The target is the transcription factor Pcc1, from the TACK group.

Target sequence: MNYGARIEINFIDDRYAKLVYASLSPDMNFKYETLAASIMLDGNRVICRIDSEDMSKLKGVLNSLLRLLKVISDLSVV

Starting antibody Fv, numbered sequentially along each chain: VH: EVQLQQSGAELVKPGASVKLSCTASGFTSDFYIMHWVKQRPEQGLEWIGRIGDDPSDAKYDPKFQGKATITADTSSNSAYLQLSSLTSEDTAVYYCSRSEGSNILEYWGQGTLVTVSA VL: DIQMTQSPSSLSASLGGKVTITCKASQDIDKWLAWYQHKPGKGPRLLIHYADILQPGIPSRFSGSGSGRDYSFSISNLEPEDIATYYCLQYDSGYTFGGGTKLEIK

In silico complex, binder last:
Amino acid sequence: MNYGARIEINFIDDRYAKLVYASLSPDMNFKYETLAASIMLDGNRVICRIDSEDMSKLKGVLNSLLRLLKVISDLSVV
Amino acid sequence: EVQLQQSGAELVKPGASVKLSCTASGFTSDFYIMHWVKQRPEQGLEWIGRIGDDPSDAKYDPKFQGKATITADTSSNSAYLQLSSLTSEDTAVYYCSRSEGSNILEYWGQGTLVTVSA
Amino acid sequence: DIQMTQSPSSLSASLGGKVTITCKASQDIDKWLAWYQHKPGKGPRLLIHYADILQPGIPSRFSGSGSGRDYSFSISNLEPEDIATYYCLQYDSGYTFGGGTKLEIK
């Protein structure tokens, strides 16, 4: 893979990390052609790895991740 | 077939150090967390600590801080547990365990017996 | 730190019978609890995760239940291969094992 990103999100609350992991994992666990995404829960951390041979595809997945995080953040007022 | 293979039994003297290894084979993912667990007969199982995909970021239960050092070598698919300043309380079976995705301890090695004896 | 109290510490039961083991957490762990079978000379075997979800390949005579602080694990139709020590593990915050339950079949 020519391009990669590792995104580590640290939460104060382990349960919120679990919620975020569960919410993201359907969209952040895949392999499609030369694009791959993986997600891992580690205590209070959620760690995403994105690998691609194409920068535009990497950027697209990263943007999708950030949008999902924004939605989750807005919903966690509950 | 996935397997975690641990190094052989150790007989060591008080005050010494020992380094145990755990090597993964047959796994398709390289995105995982390796854990270490201690078993003494009187105390059952105790979690020692873990190391993830970043080898600089090992974390420990407070009881093992200063006693245990966890490292990894991604090129050999291996993780290591070093125990320092050994005493009779360190006599135990030590297990490695692997978690993928979720933080559950799903896969386990066969265990390594460490005996600390003068 | 979350403490886990597992009861009983040992159990005797007859073939074909049923046993129940309990674990109580010092705080609400929201079903983040696993059950393991451990036999001498081998690594522990994961049976159940998230309190009540059976791992693939584990017989349905193993079951788990519970919520909050109180969790139970049962084996029905006991077989000789079930002779082992059983542990709960909380994985809500950090990792804490219960003290274990040695199962004998008489």

All structures and outcomes here are computed: a predicted interface, rather than a lab measurement, decides how each design fares.

## Round 1: VH I33L and S102D

The first round pairs VH I33L with VH S102D, and the modelled interface improves. In CDR-H1, Leu33 rests against the target's Met40 and Asp42, just as isoleucine did. In CDR-H3, Asp102 keeps the backbone hydrogen bond that serine made to target Tyr21 and now also packs against that residue.

Elsewhere, VH Lys59 no longer sits close to the similarly charged target Arg45. A snugger fit and less repulsion may both help, though neither mutation can take the credit alone. Both are carried forward.

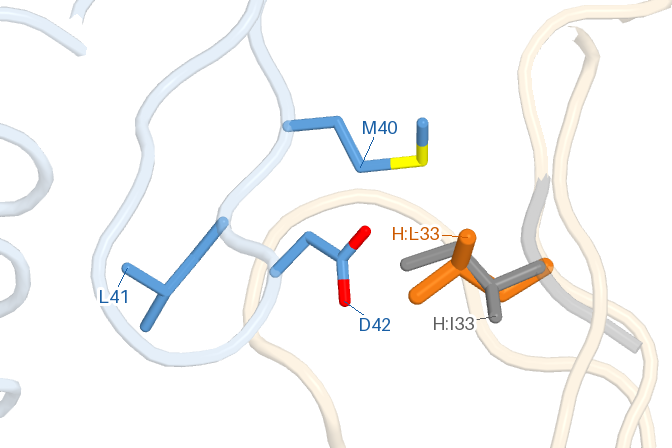
VH I33L beside target Met40, Leu41 and Asp42, with the old side chain in gray, the new one in orange and target residues in blue. Here and below, any dashes link polar atoms that lie close in one sampled model; the text counts only contacts that most of the models share.

## Round 2: VH L33F and VL Y91E

Combining VH L33F with VL Y91E leaves the prediction about level, so the best design so far stays as it is. VH Phe33 touches the same target residues as leucine, Met40 and Asp42, which suggests there is room for a larger hydrophobic group.

VL Tyr91 only grazed target Lys18, whereas Glu91 hydrogen-bonds to it through its backbone. VL Asp28 gains a salt bridge to target Arg15, but VL Asp92 loses its bridge to Lys18. These changes may simply cancel.

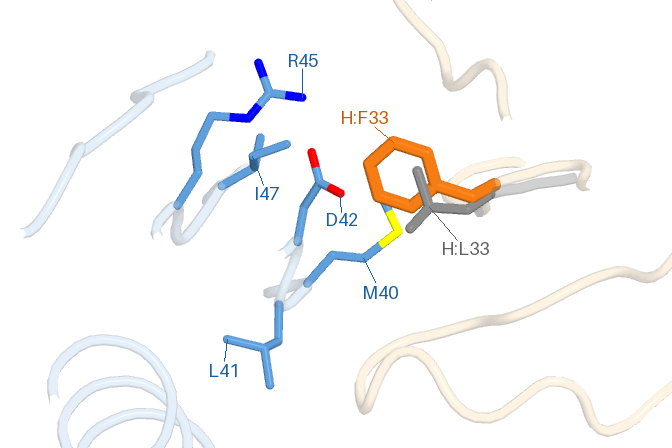
VH L33F with target Met40, Asp42 and their neighbours.

## Round 3: VL D30H

VL D30H, on its own, makes no real difference to the modelled interface and is not kept. Histidine lies against target Arg15, as aspartate did. An acid might seem the natural partner for arginine, but this one was packing without forming a salt bridge, which may be why its charge is dispensable.

VL Asp28 loses its backbone hydrogen bond to target Arg15, and VL Asp92 its salt bridge to target Lys18, with no evident net cost.

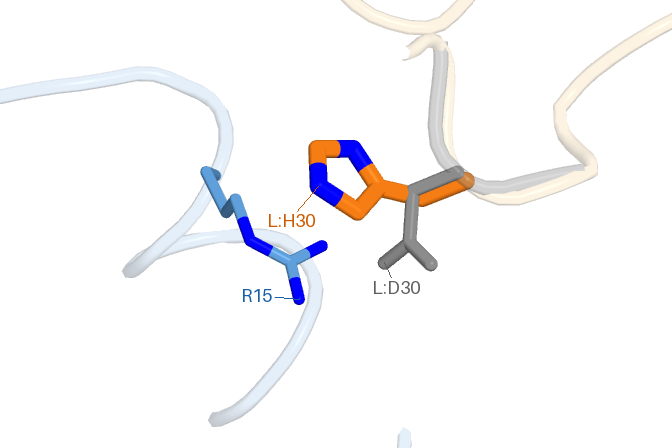
VL D30H next to target Arg15.

## Round 4: VH L33K and N103F

With VH L33K and VH N103F, the design comes out behind in the prediction. VH Lys33 gives up leucine's packing on target Met40 and Asp42 for a salt bridge to Asp42. VH Phe103 leaves target Leu41, where asparagine sat, for Lys18, Tyr21 and Ala22.

The antibody also shifts on the target. CDR-H3 picks up hydrogen bonds, but two salt bridges break: VH Arg50 to target Asp42, and VH Asp53 to target Arg6. Locally attractive contacts seem to come at the expense of the wider arrangement, and both mutations are dropped.

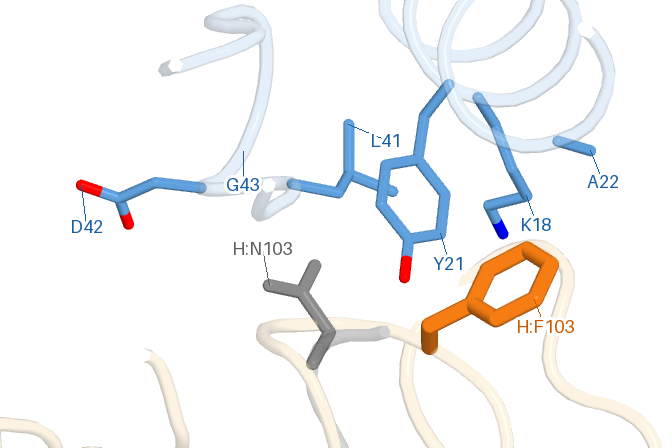
VH N103F among target residues including Lys18, Tyr21, Ala22 and Leu41.

## Round 5: VH G101M

The modelled interface deteriorates with the single mutation VH G101M. Methionine preserves glycine's backbone-to-backbone hydrogen bond with target Leu41 and adds one from its backbone to target Tyr21. Its neighbour VH Asp102, however, loses its own bond to Tyr21.

Like charges also draw together, with VH Asp57 near target Glu8 and VH Lys59 near target Arg45. The new side chain finds no packing to compensate, so glycine, which stays, probably lets the loop settle more comfortably.

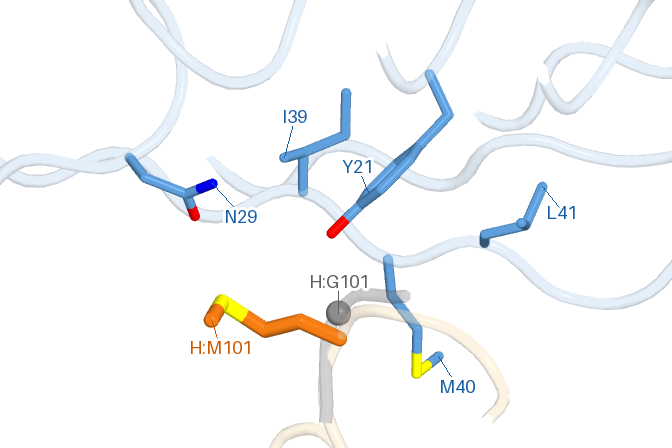
VH G101M with target Tyr21, Asn29 and the stretch from Ile39 to Leu41.

## Round 6: VL D28N and W32F

Two CDR-L1 mutations, VL D28N and W32F, put the design behind in the prediction. Their direct contacts look unchanged: VL Asn28 still offers a backbone hydrogen bond to target Arg15, and VL Phe32 still leans on target Lys18.

Removing a negative charge and shrinking a ring could each matter beside these basic residues. The hydrogen bond to target Tyr21 also moves from VH Asp102 to VH Gly101, echoing round 5. The contacts do not single out a cause, and neither mutation is kept.

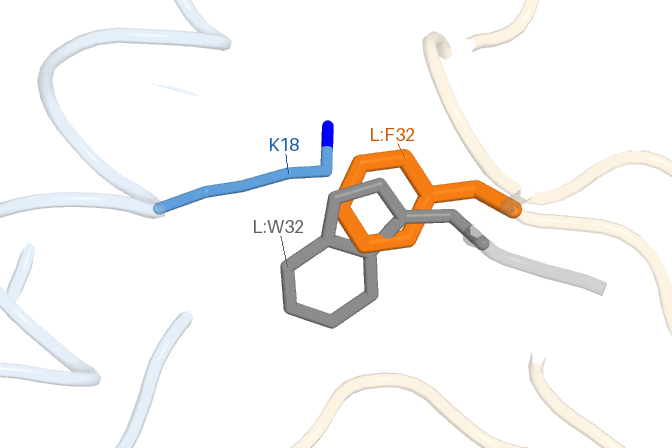
VL W32F beside target Lys18.

## Round 7: VH D30W and F31N

Next come VH D30W and F31N in CDR-H1, and the design comes out ahead in the prediction. VH Asp30 made a salt bridge to target Arg49. Tryptophan instead spreads across target Ala36, Ala37, Ser38, Arg49 and Asp51, and hydrogen-bonds to Asp51.

VH Asn31 gives up phenylalanine's packing on target Ile39 and Ile47, stays against Ser38, Met40 and Arg49, and adds hydrogen bonds to the backbone of Ser38 and Ile47. A broad ring beside a compact amide appears to suit these strands, one covering surface and the other satisfying backbone polar groups.

VH Asp53 meanwhile switches its salt bridge from target Arg6 to Arg49, and VL Trp32 reaches target Leu41. Both mutations join the best design so far.

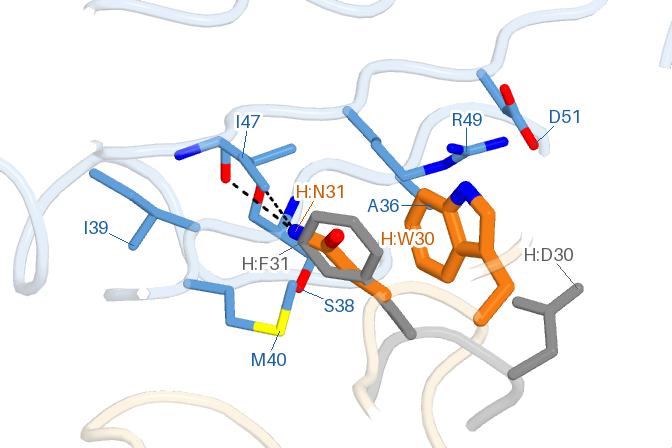
VH D30W and F31N with target residues including Ser38, Met40, Ile47, Arg49 and Asp51.

## Round 8: VH T28V and N31Q

When VH T28V is paired with VH N31Q, the modelled interface deteriorates sharply. VH Thr28 had a backbone hydrogen bond to target Lys31, while valine makes no lasting contact. VH Gln31 still bonds to the backbone of target Ser38 and Ile47, so those bonds alone are not enough.

VH Trp30 loses its hydrogen bond to target Asp51, and VL Trp32 comes away from target Leu41. Glutamine's extra carbon may nudge the loop out of place, though the valine could equally be responsible. Both are discarded.

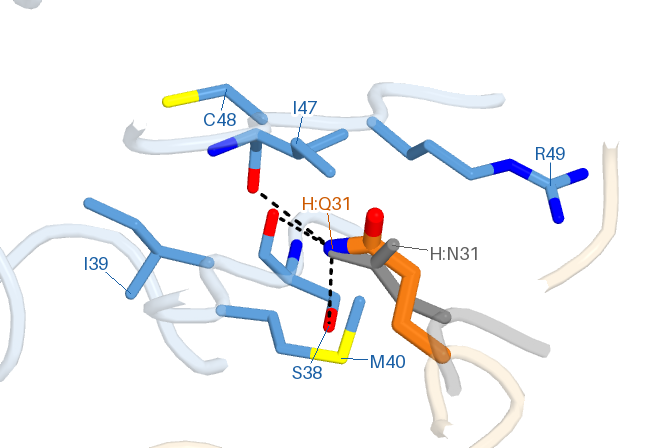
VH N31Q with target Ser38, Met40, Ile47, Arg49 and adjoining residues.

## Round 9: VH R50Y and D102I

VH R50Y and D102I together leave the design far behind in the prediction. VH Tyr50 replaces arginine's salt bridge to target Asp42 with a hydrogen bond and packing. VH Ile102 still touches target Tyr21 but lacks the backbone hydrogen bond that both serine and aspartate made.

As in round 8, VH Trp30 loses its bond to target Asp51 and VL Trp32 its contact with target Leu41. Weaker polar anchoring is a plausible explanation, and the best design so far is unchanged.

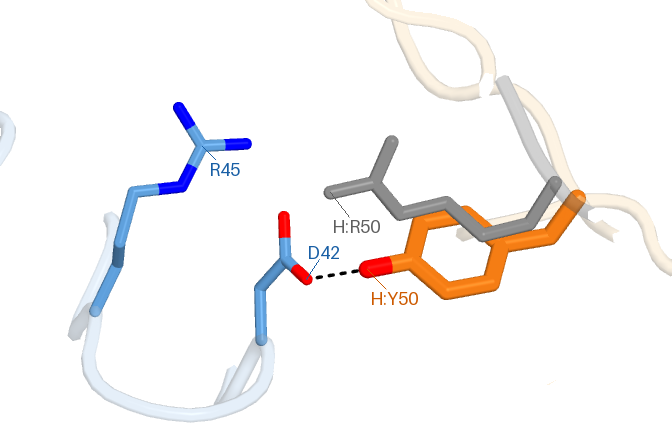
VH R50Y beside target Asp42 and Arg45.

## Round 10: VH G52L

The lone mutation VH G52L improves the modelled interface. Glycine at this CDR-H2 position had no stable contact with the target, whereas leucine packs against target Ile47. It probably fills unused space with a good hydrophobic match.

VH Trp30 also gains a backbone hydrogen bond to target Arg49, and VH Asp53 recovers its salt bridge to target Arg6. With nothing else mutated, the gain belongs to Leu52, which is carried forward.

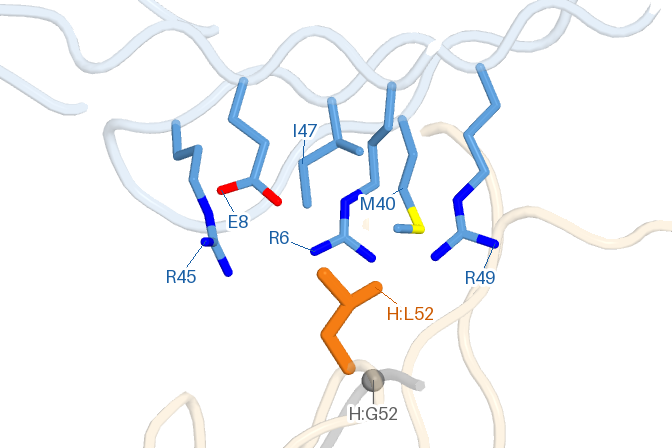
VH G52L with target Ile47 and surrounding residues, including Arg6, Met40 and Arg49.

## Round 11: VH E100V and VL S93E

This round tries VH E100V with VL S93E, and the design falls behind in the prediction. Before and after, VH position 100 only brushes target Met40, and VL position 93 only brushes target Asp14.

Placing a glutamate near that aspartate could be unfavorable, but the contacts do not explain the result. Neither mutation is retained.

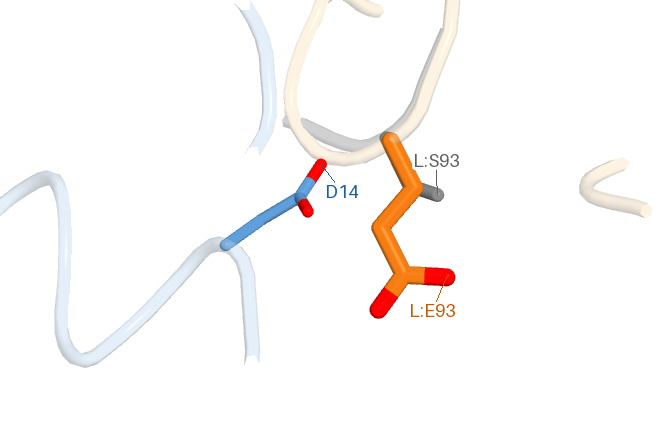
VL S93E near target Asp14.

## Round 12: VH N31E and D53V

With VH N31E and D53V, the modelled interface deteriorates by a wide margin. VH Glu31 gains a salt bridge to target Arg49 but loses asparagine's hydrogen bonds to target Ser38 and Ile47. Unlike an amide, a carboxylate cannot donate a hydrogen bond to a backbone carbonyl.

VH Val53 loses the salt bridge to target Arg6 and finds no steady partner. The new charge pair apparently cannot repay these combined losses, and both mutations are set aside.

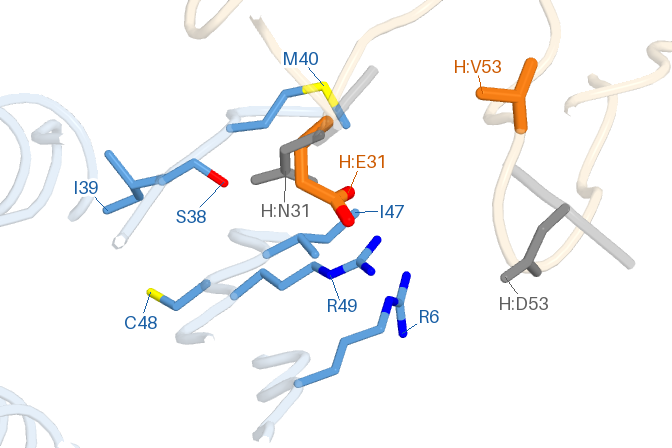
VH N31E and D53V with target residues including Arg6, Ser38, Ile47 and Arg49.

## Round 13: VH W30Y and L52W

The pair VH W30Y and L52W comes out far behind in the prediction and is dropped. The variant cannot be placed reliably on the target, so its contacts are unknown.

Tyrosine may cover less of the surface that VH Trp30 occupied, and tryptophan may be too large for the space VH Leu52 filled beside target Ile47. Both ideas remain conjecture.

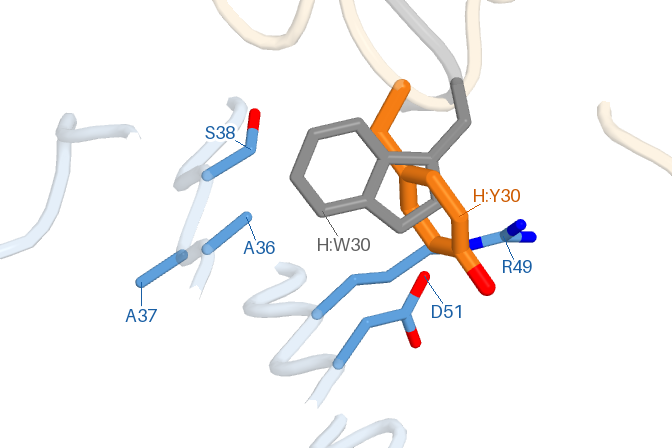
VH W30Y laid onto the earlier design's pose, with target Ala36, Ala37, Ser38, Arg49 and Asp51.

## Round 14: VH W30D and L33I

VH W30D and L33I restore two starting residues, and the modelled interface deteriorates. VH Asp30 regains its salt bridge to target Arg49, but forfeits tryptophan's broad packing and hydrogen bonds and sits near the negatively charged target Asp51. VH Asn31 also stops packing against target Ser38.

VH Ile33 touches the same residues as leucine, making position 30 the likelier cause, although the round does not separate them. VH Trp30 and Leu33 stay.

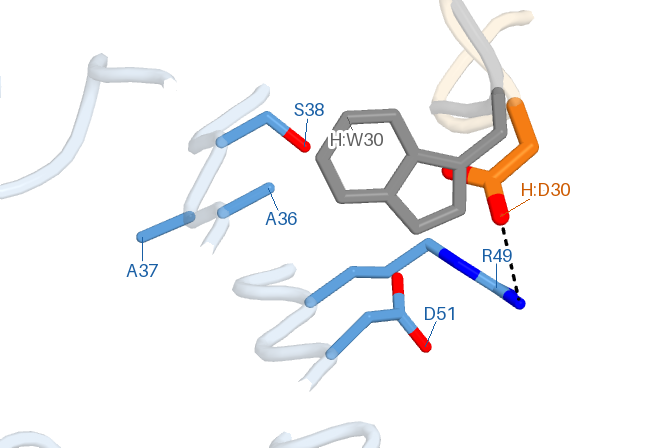
VH W30D with target Ala36, Ala37, Ser38, Arg49 and Asp51.

## Round 15: VH S99R and VL Y91L

Introducing VH S99R and VL Y91L puts the design far behind in the prediction. VH Ser99 had only marginal contact with target Met40, as did VL Tyr91 with target Lys18, and the variant yields no trustworthy arrangement to compare.

Such positions usually lie near where VH and VL meet, so the mutations may disturb the support beneath the loops. Neither is kept.

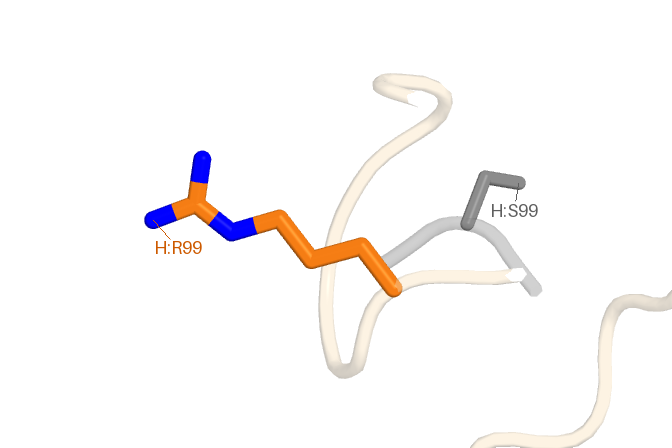
VH S99R laid onto the earlier design's pose, with no target residue close enough to be drawn.

## The final design

The best design overall is the one from round 10, carrying VH D30W, F31N, I33L, G52L and S102D with an unchanged VL. It comes out far ahead of the starting antibody in the prediction.

Final sequence: VH: EVQLQQSGAELVKPGASVKLSCTASGFTSWNYLMHWVKQRPEQGLEWIGRILDDPSDAKYDPKFQGKATITADTSSNSAYLQLSSLTSEDTAVYYCSRSEGDNILEYWGQGTLVTVSA VL: DIQMTQSPSSLSASLGGKVTITCKASQDIDKWLAWYQHKPGKGPRLLIHYADILQPGIPSRFSGSGSGRDYSFSISNLEPEDIATYYCLQYDSGYTFGGGTKLEIK

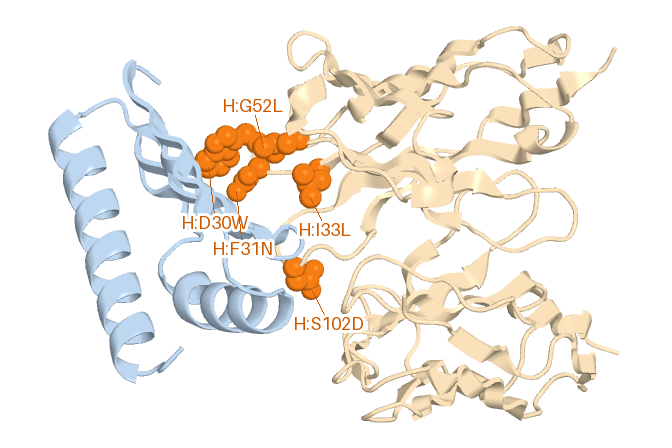
The whole final complex, with the target in pale blue, the binder in pale orange and side chains that differ from the start as orange spheres.

## What Pcc1 wants from a binder

The predictions favor close coverage of the target's strands. That means a broad aromatic, VH Trp30, over target Ala36 to Ser38, Arg49 and Asp51, paired with a short amide, VH Asn31, that bonds to the target backbone. Medium hydrophobic side chains complete the patch: VH Leu33 on target Met40, and VH Leu52 on target Ile47, the only gain traced to a single mutation.

Around this core, the favored design pairs opposite charges: VH Arg50, Asp53 and Asp57 with target Asp42, Arg6 and Arg45 respectively, and VL Asp92 with target Arg15 and Lys18. It keeps VH Gly101 and Asp102 making backbone hydrogen bonds to target Leu41 and Tyr21, and the large ring of VL Trp32 against target Lys18 and Leu41.

The predictions disfavor methionine in place of VH Gly101. From paired mutations, they also argue against longer side chains at VH 31, much more bulk at VH 52 or 99, and removing the charges at VH 50 or 53. Finally, they give little reason to chase a salt bridge for its own sake: the variants that gain one at VH 30, 31 or 33 while giving up packing or hydrogen bonds all come out behind.